Mutating a minibinder against an Actinomycetes helicase associated domain-containing protein

The target is a helicase associated domain-containing protein from Actinomycetes, possibly a single domain of it.

Target sequence: MVAEWVSFNVIDTERQDWARGWAKLKEYVEREGHARVPYGHREGATPLGQWVAEQRRAFTAGEMNGLRARRLEQLGMVWSLADKRFQENLEAARAYYEEHWTLWAPRTAAMLDRPVGQWLSNLRRPGALDGHPEWKTALEAVDGDWNPSWPAAWQRH

Starting binder sequence: SPEEMVSMLEEYMAAAGYDKEALEMALRLVNRFMAHLEDNPDLMKRLRALKREAEKRLREVAAAQ

Co-folded model of the target and the binder:
């Protein structure tokens, strides 16, 4: 009982703190027309710039709840230009997999007006996913066999 | 097109030779394609042939090790 009460209150406080940050970001966006909050900015007593930076870090680390990511995106949050482009190409890759049942696309393949074949080929190059464990996880979620280790010399035309 | 997908798998199998990991990958893809092409008897016949060949090569690889 006491342990459950303490756990509930800690979780409830965290949800309230996140909701406060979201509400302050909404106020900022309604005033400024964008979500590009300077790091040192305070919205009232809230250190909003730091809070937004923490959300970006959590998203990049793959630690952000998907519902929270969508709520921030609804306010105009853009995680980074690279992440935006990755997500757009990933959508094309999902569509390709749905139609062909593999991400083993030829380099010339296009889907949703994006060069999905060349894009996947680029991501298979050594080092392309360095620093982006979230990108690797997202690709594997579409097709666990998207980047086979064998044979390095075999590629679909 | 489903035809192109099966043709791609046939080319992959030819390149795979007797490499165990490549043959296991081929089987995984063959089984996945078969689940999607149950209503296409001509393509299913080709997929079953690929499955039999990959399984045969894997048995030969296992016997040689």
């Amino acid at each position: 009982m006491v342990a459950e009460w303490v756990s509930f209150n800690v979780i409830d406080t965290e949800r309230q703190d996140w909701a406060r940050g979201w509400a302050k970001l909404k106020e900022y966006v309604e005033r400024e027309g964008h979500a590009r909050v300077p790091y040192g900015h305070r919205e009232g007593a809230t250190p909003l710039g730091q809070w937004v930076a923490e959300q970006r870090r959590a998203f990049t680390a793959g630690e952000m709840n998907g519902l929270r990511a969508r709520r921030l995106e609804q306010l105009g949050m853009v995680w980074s230009l690279a992440d935006k482009r990755f997500q757009e190409n990933l959508e094309a890759a999902r569509a390709y997999y749905e139609e062909h049942w593999t991400l083993w696309a030829p380099r010339t393949a296009a889907m949703l007006d994006r060069p999905v074949g060349q894009w996947l080929s680029n991501l298979r190059r050594p080092g392309a996913l360095d620093g982006h464990p979230e990108w690797k996880t997202a690709l594997e979620a579409v097709d666990g066999d998207w980047n086979p280790s064998w044979p390095a010399a075999w590629q679909r035309h | 097109s489903p035809e192109e997908m099966v043709s791609m798998l046939e080319e992959y199998m030819a390149a795979a030779g007797y490499d165990k990991e490549a043959l296991e990958m081929a089987l995984r893809l063959v089984n996945r394609f078969m689940a999607h092409l149950e209503d296409n008897p001509d393509l299913m016949k080709r997929l079953r042939a690929l499955k039999r060949e990959a399984e045969k090569r894997l048995r030969e690889v296992a016997a040689a090790q």

All structures and binding effects described here are computed predictions, not measurements.

1. The first candidate is K56R, in binder helix 3, where the lysine has no stable contact with the target. Compared with the running best, the starting design, its predicted binding is equivalent. The arginine makes no stable contact either, so trading one positive side chain for another probably matters little here. K56 stays.

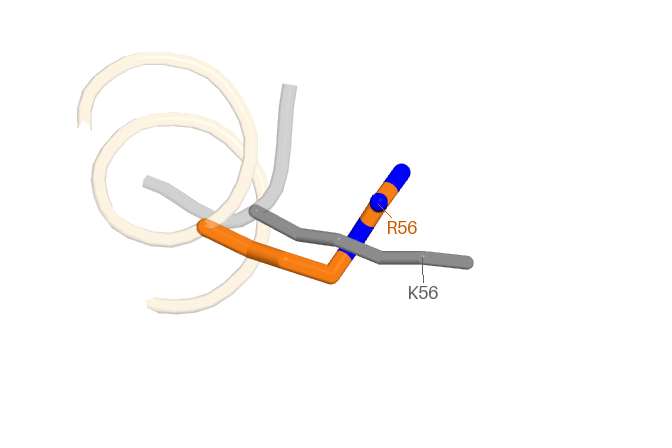
K56R, with no target residue near enough to draw; close-ups show the old side chain in gray, the new one in orange and target residues in blue. These views use one predicted model apiece and draw its polar contacts as dashes; the text counts only contacts that most of the models share.

2. M25G removes a helix 2 side chain that rests against target W104, D145 and P148. It renders the binder less potent in the prediction. Glycine only grazes target W104 and W150, binder M8 loses target W104, and binder H36 loses its hydrogen bond to target W101. Glycine likely offers too little surface and may loosen the helix, so M25 stays.

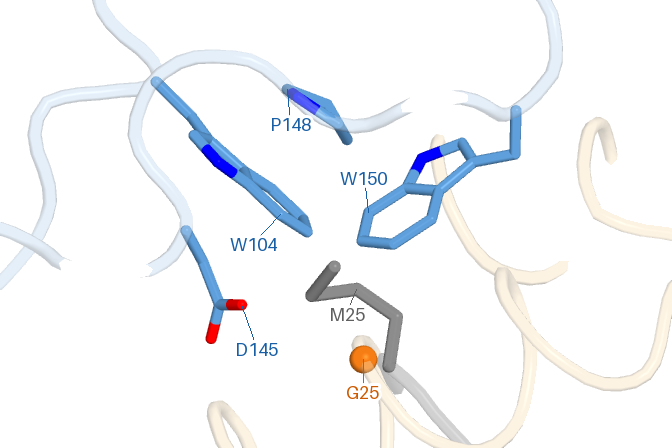
M25G with target W104, D145, P148 and W150.

3. Next is A16H, in helix 1, where the alanine lies against target W150. Binding drops, per the model. The histidine contacts target W154 instead and hydrogen-bonds to it. The new bond evidently does not pay for the change, perhaps because a small side chain fits better beside these rings. A16 is retained.

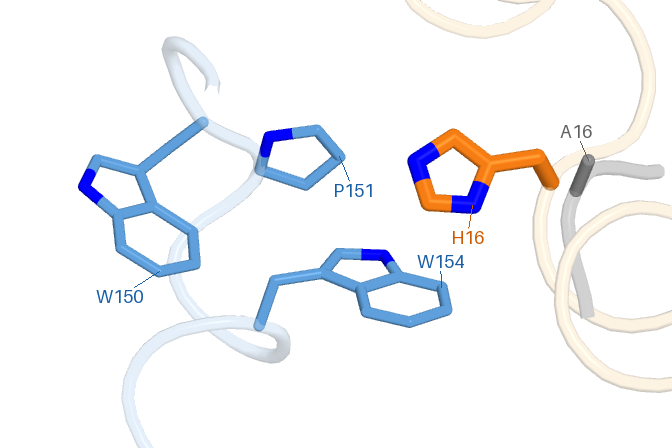
A16H with target W150, P151 and W154.

4. M5Y replaces a helix 1 methionine that leans on target H100. For this binder, the mutation is predicted to hinder binding. The tyrosine hydrogen-bonds to target Y96 and touches T102, but the H100 contact is gone. The rigid ring may be too large to settle against H100, and the candidate is dropped.

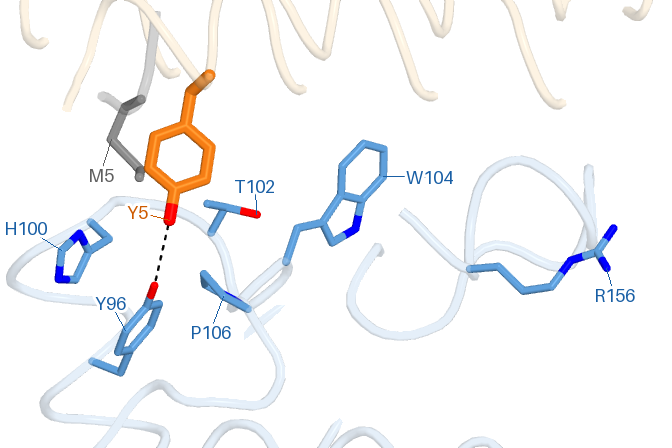
M5Y with target Y96, H100, T102, W104, P106 and R156.

5. S1T alters the binder's N-terminal residue, which only brushes target H100. Its computed effect, judged against the running best, is a reduction in binding. Threonine brushes H100 in the same way, so the contacts do not explain the loss. S1 stays.

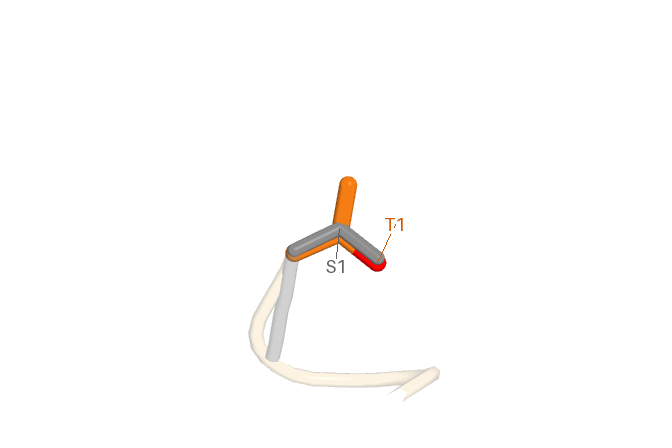
S1T, with no target residue within drawing distance.

6. M25A shortens the helix 2 methionine that meets target W104, D145 and P148. Against the running best, its predicted binding is better. Alanine keeps the W104 contact, binder A15 gains target A153, and binder A22 shifts from target W150 to P151. A methyl group may let the helices seat more comfortably than methionine does, while keeping the nonpolar surface and helix preference that glycine lacks. This candidate becomes the running best.

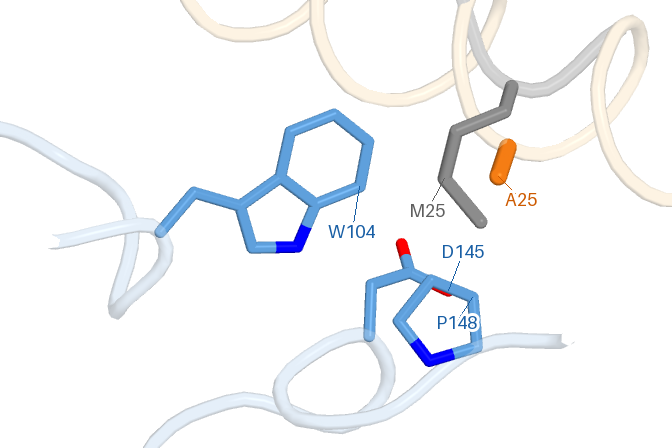
M25A with target W104, D145 and P148.

7. R48E reverses a charge in helix 3, at a residue with no lasting target contact. In the model it leaves the binder neither more nor less potent. The glutamate also stays clear of the target, which probably explains why even the opposite charge is tolerated. It is not carried forward.

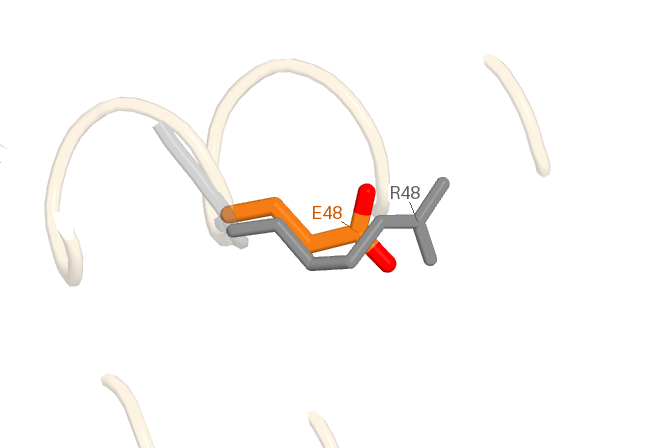
R48E, with no target residue close enough to appear.

8. The next candidate is A22Q, in helix 2, where the alanine now touches target P151. Modelled binding holds steady. The glutamine keeps P151, lies along target S149, and hydrogen-bonds to S149 and to the backbone of S149 and W150. Binder Y12 also bonds to the target's S149 backbone, while binder E11 and A15 reach target W154 and P151, respectively. These additions bring no clear gain, so A22 stays.

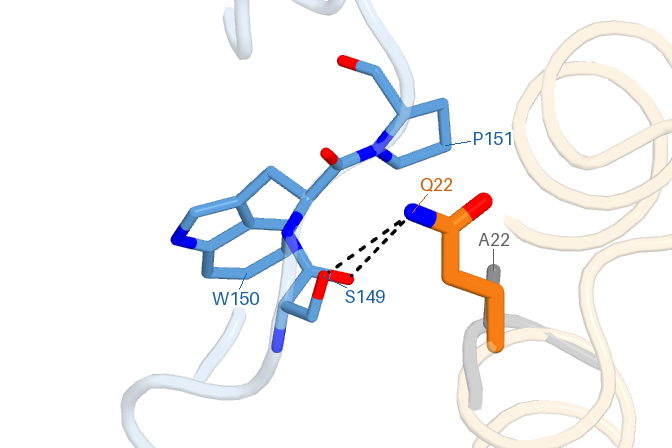
A22Q with target S149, W150 and P151.

9. A22D puts an acid in place of the same alanine beside target P151. This is predicted to hinder binding. The aspartate still touches P151, as binder A15 now does too, but it forms none of glutamine's hydrogen bonds. Its short, charged side chain probably sheds water without finding a partner, and it suits a helix less well. The running best is unchanged.

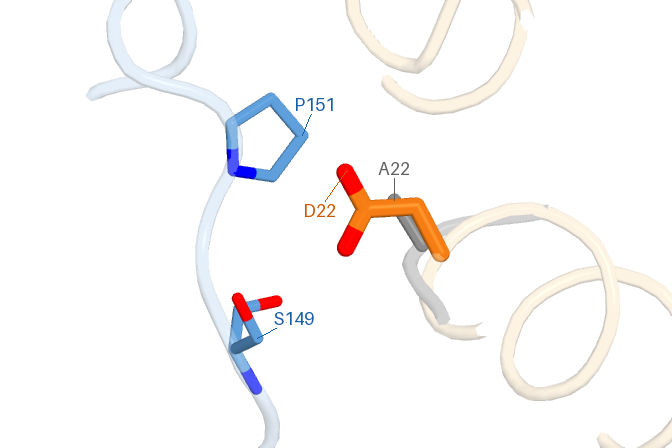
A22D with target S149 and P151.

10. R28D changes a helix 2 arginine that lies against target D145 and forms a salt bridge with it. The predicted effect on binding is a large reduction. The model cannot place this variant on the target with confidence, so its contacts are unknown. Replacing an attractive charge pair with two neighboring acids is the likely cause. R28 is kept.

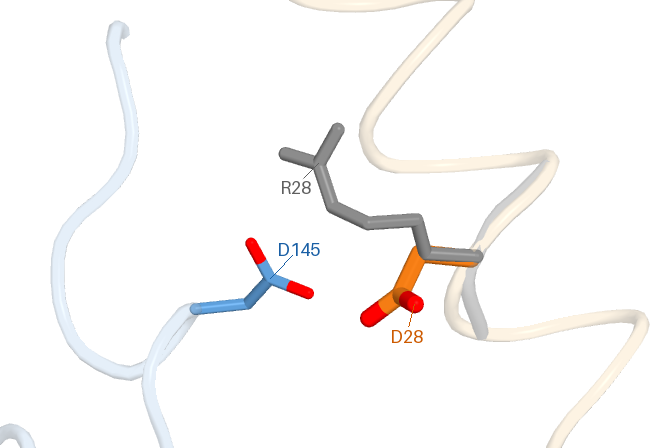
R28D with target D145, the variant laid onto the earlier design's pose.

11. M5N swaps the helix 1 methionine against target H100 for a smaller, polar residue. Compared with the running best, its binding is predicted to be better. The asparagine hydrogen-bonds to the H100 backbone, although binder H36 loses its bond to target W101. A compact amide seems to suit this backbone better than either methionine or the bulky tyrosine. The running best now carries M25A and M5N.

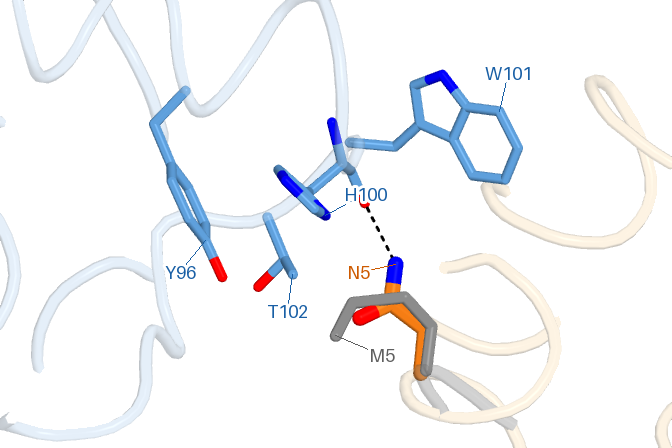
M5N with target Y96, H100, W101 and T102.

12. A25W enlarges the helix 2 alanine, which in the running best touches target W104 and P148. It renders the binder far less potent in the model. Tryptophan keeps both contacts, adds target D145 and hydrogen-bonds to its backbone, and binder N5 gains a bond to target R156. However, binder A15, A22 and L29 lose target A153, P151 and D145, respectively. The large ring probably props the surfaces apart, consistent with alanine outperforming methionine. A25 stays.

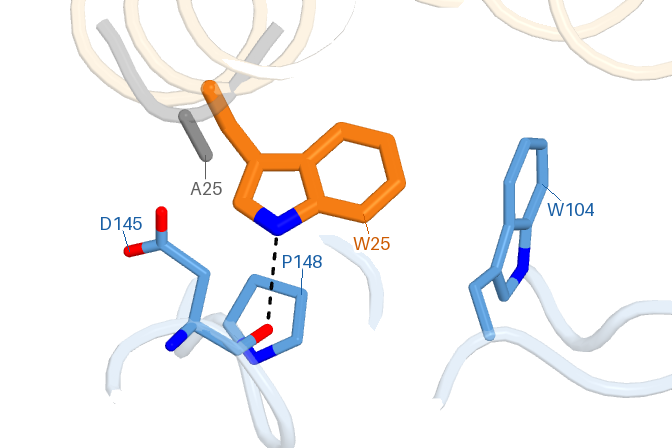
A25W with target W104, D145 and P148.

13. Next is R32M, in helix 2. The arginine lies against target Y97 and W101, hydrogen-bonds to Y97 and the W101 backbone, and forms salt bridges with D143 and D145. Binding drops sharply, per the model, and no reliable bound arrangement emerges. Methionine can mimic the arginine's nonpolar stem but supplies neither its charge nor its hydrogen-bond donors, which likely accounts for the loss. R32 is retained.

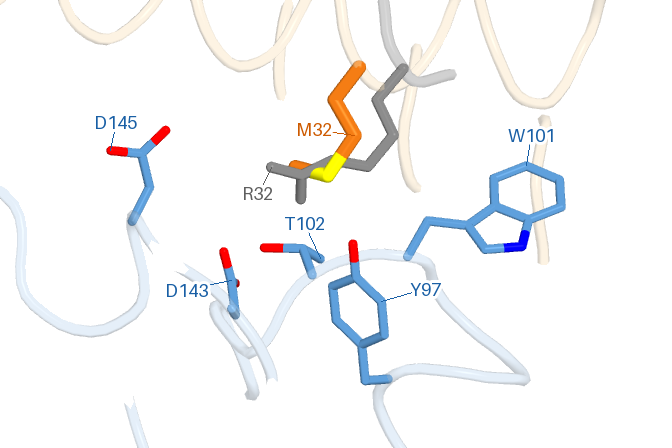
R32M with target Y97, W101, T102, D143 and D145.

14. E21K reverses the charge of a helix 2 residue that just grazes target S149. For this binder, it is predicted to be binding-neutral. The lysine has no persistent target contact, and binder L29 loses target D145 at no evident cost. Position 21 appears too peripheral for its charge to matter, and E21 stays.

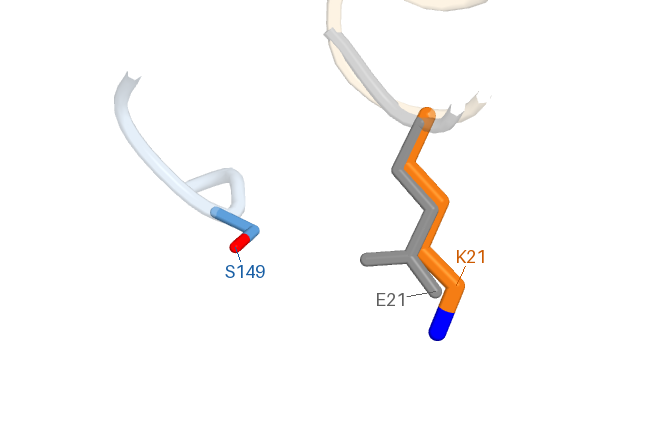
E21K with target S149.

15. L37T changes a leucine in the loop after helix 2 that rests on target W101. The computed effect is a reduction in binding. Threonine makes no lasting contact with the target. Being shorter and more polar, it probably leaves bare a part of the tryptophan ring that leucine covers. L37 is kept.

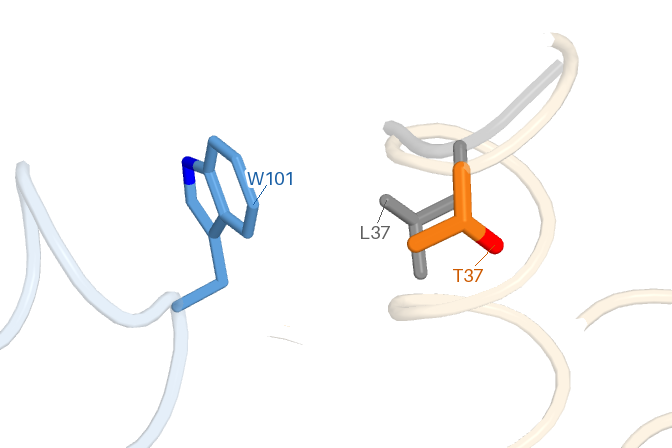
L37T with target W101.

16. F33E replaces a helix 2 phenylalanine that sits against target W101 and T102. Against the running best, its predicted binding is far worse. The glutamate only skims target H100. Binder L37 loses target W101 and binder R32 loses its salt bridge to target D145, while the backbone of binder S1 gains a hydrogen bond to H100. A charge in place of the aromatic ring seems to unsettle the whole cluster around W101, so F33 stays.

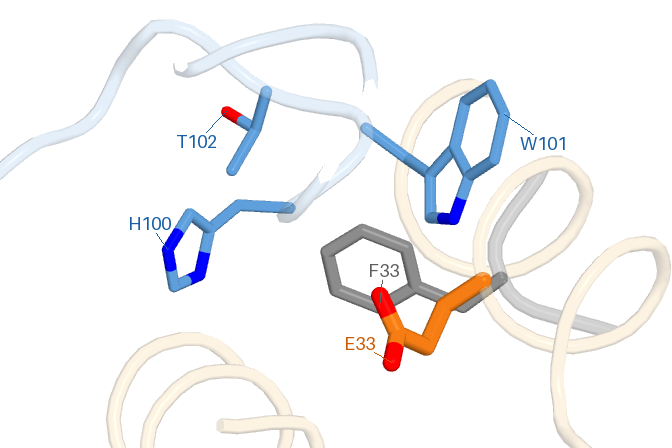
F33E with target H100, W101 and T102.

17. A16W enlarges a helix 1 alanine that now only brushes target P151. The model finds that it renders the binder less potent. Tryptophan lies against target S149, W150 and P151, but binder Y12 loses P151 and binder A15 loses target A153 and W154. As histidine also fared worse here, bulk at this position likely costs more in overall fit than it adds locally. A16 remains.

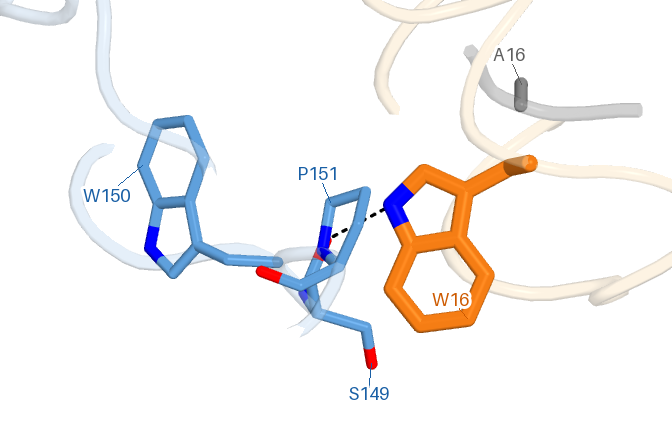
A16W with target S149, W150 and P151.

18. The next candidate, E21G, removes the helix 2 side chain that lightly touches target S149. Modelled binding holds steady. Glycine has no stable target contact, and binder H36 regains its hydrogen bond to target W101. Together with the lysine result, this suggests that the side chain at 21 contributes little. The mutation is not adopted.

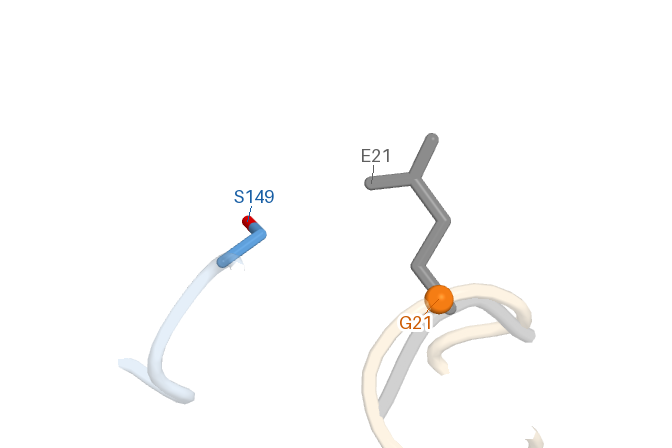
E21G with target S149.

19. A22Q again replaces the helix 2 alanine beside target P151, this time in a binder carrying N5. For this binder, it is predicted to help binding. Glutamine lies against target S149 and P151 and hydrogen-bonds to S149 and the W150 backbone. Binder Y12 gains a bond to the target's S149 backbone, binder H36 recovers its bond to target W101, and binder A15 trades target A153 for P151. The long, neutral amide probably reaches partners that alanine and aspartate cannot. Its contacts resemble those in candidate 8, however, and do not explain why a gain appears only now. The mutation is carried forward.

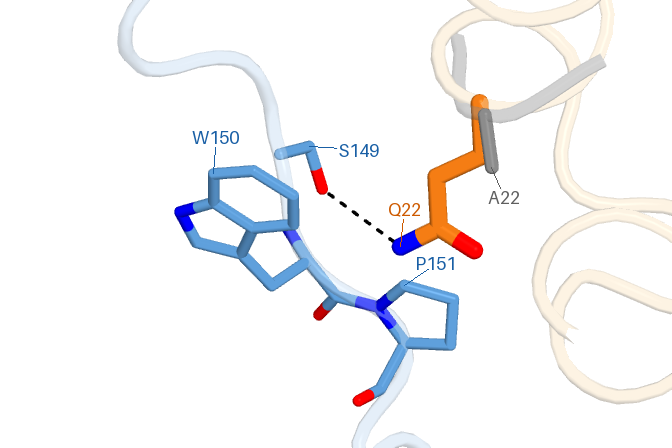
A22Q with target S149, W150 and P151.

The best design overall combines M5N, A22Q and M25A. It is predicted to bind far better than the starting design, and its interface is modelled with confidence.

Final binder sequence: SPEENVSMLEEYMAAAGYDKEQLEAALRLVNRFMAHLEDNPDLMKRLRALKREAEKRLREVAAAQ

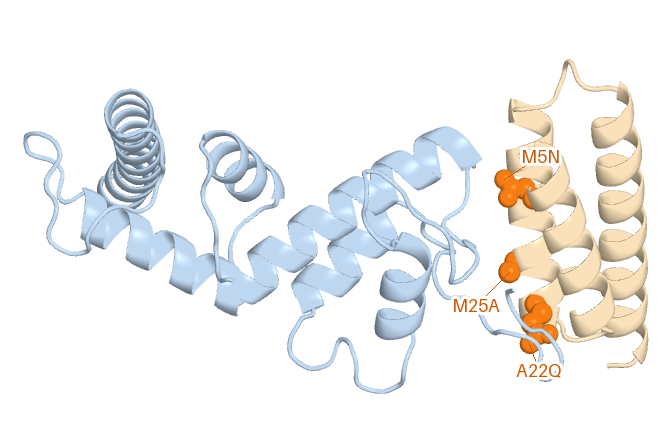
The whole final complex, with the target pale blue, the binder pale orange and the side chains that differ from the start as orange spheres.

For this target, the predictions favor a binder that covers its tryptophans and pairs with its aspartates, mainly through helices 1 and 2. Binder R28 and R32 supply positive charge to target D145, with R32 also reaching D143, Y97 and W101. Binder F33 and L37 provide large nonpolar side chains at target W101, joined by binder P2 and H36. Binder M8, Y12 and L29 cover target W104, and Y12 extends across W150, P151 and W154, though these three binder positions, like P2 and H36, are untested by mutation.

Around that core, the predictions favor neutral amides that reach the target backbone: asparagine at binder position 5 for target H100, and glutamine at 22 for target S149 and W150, the latter helping in only one of two backgrounds. Alanine is preferred at binder positions 16 and 25, and serine over threonine at 1, while 21, 48 and 56 tolerate the changes tried. The predictions disfavor rings at 5, 16 and 25, glycine at 25, acids at 22, 28 and 33, a short polar residue at 37, and loss of the arginine at 32, even where a replacement adds contacts of its own.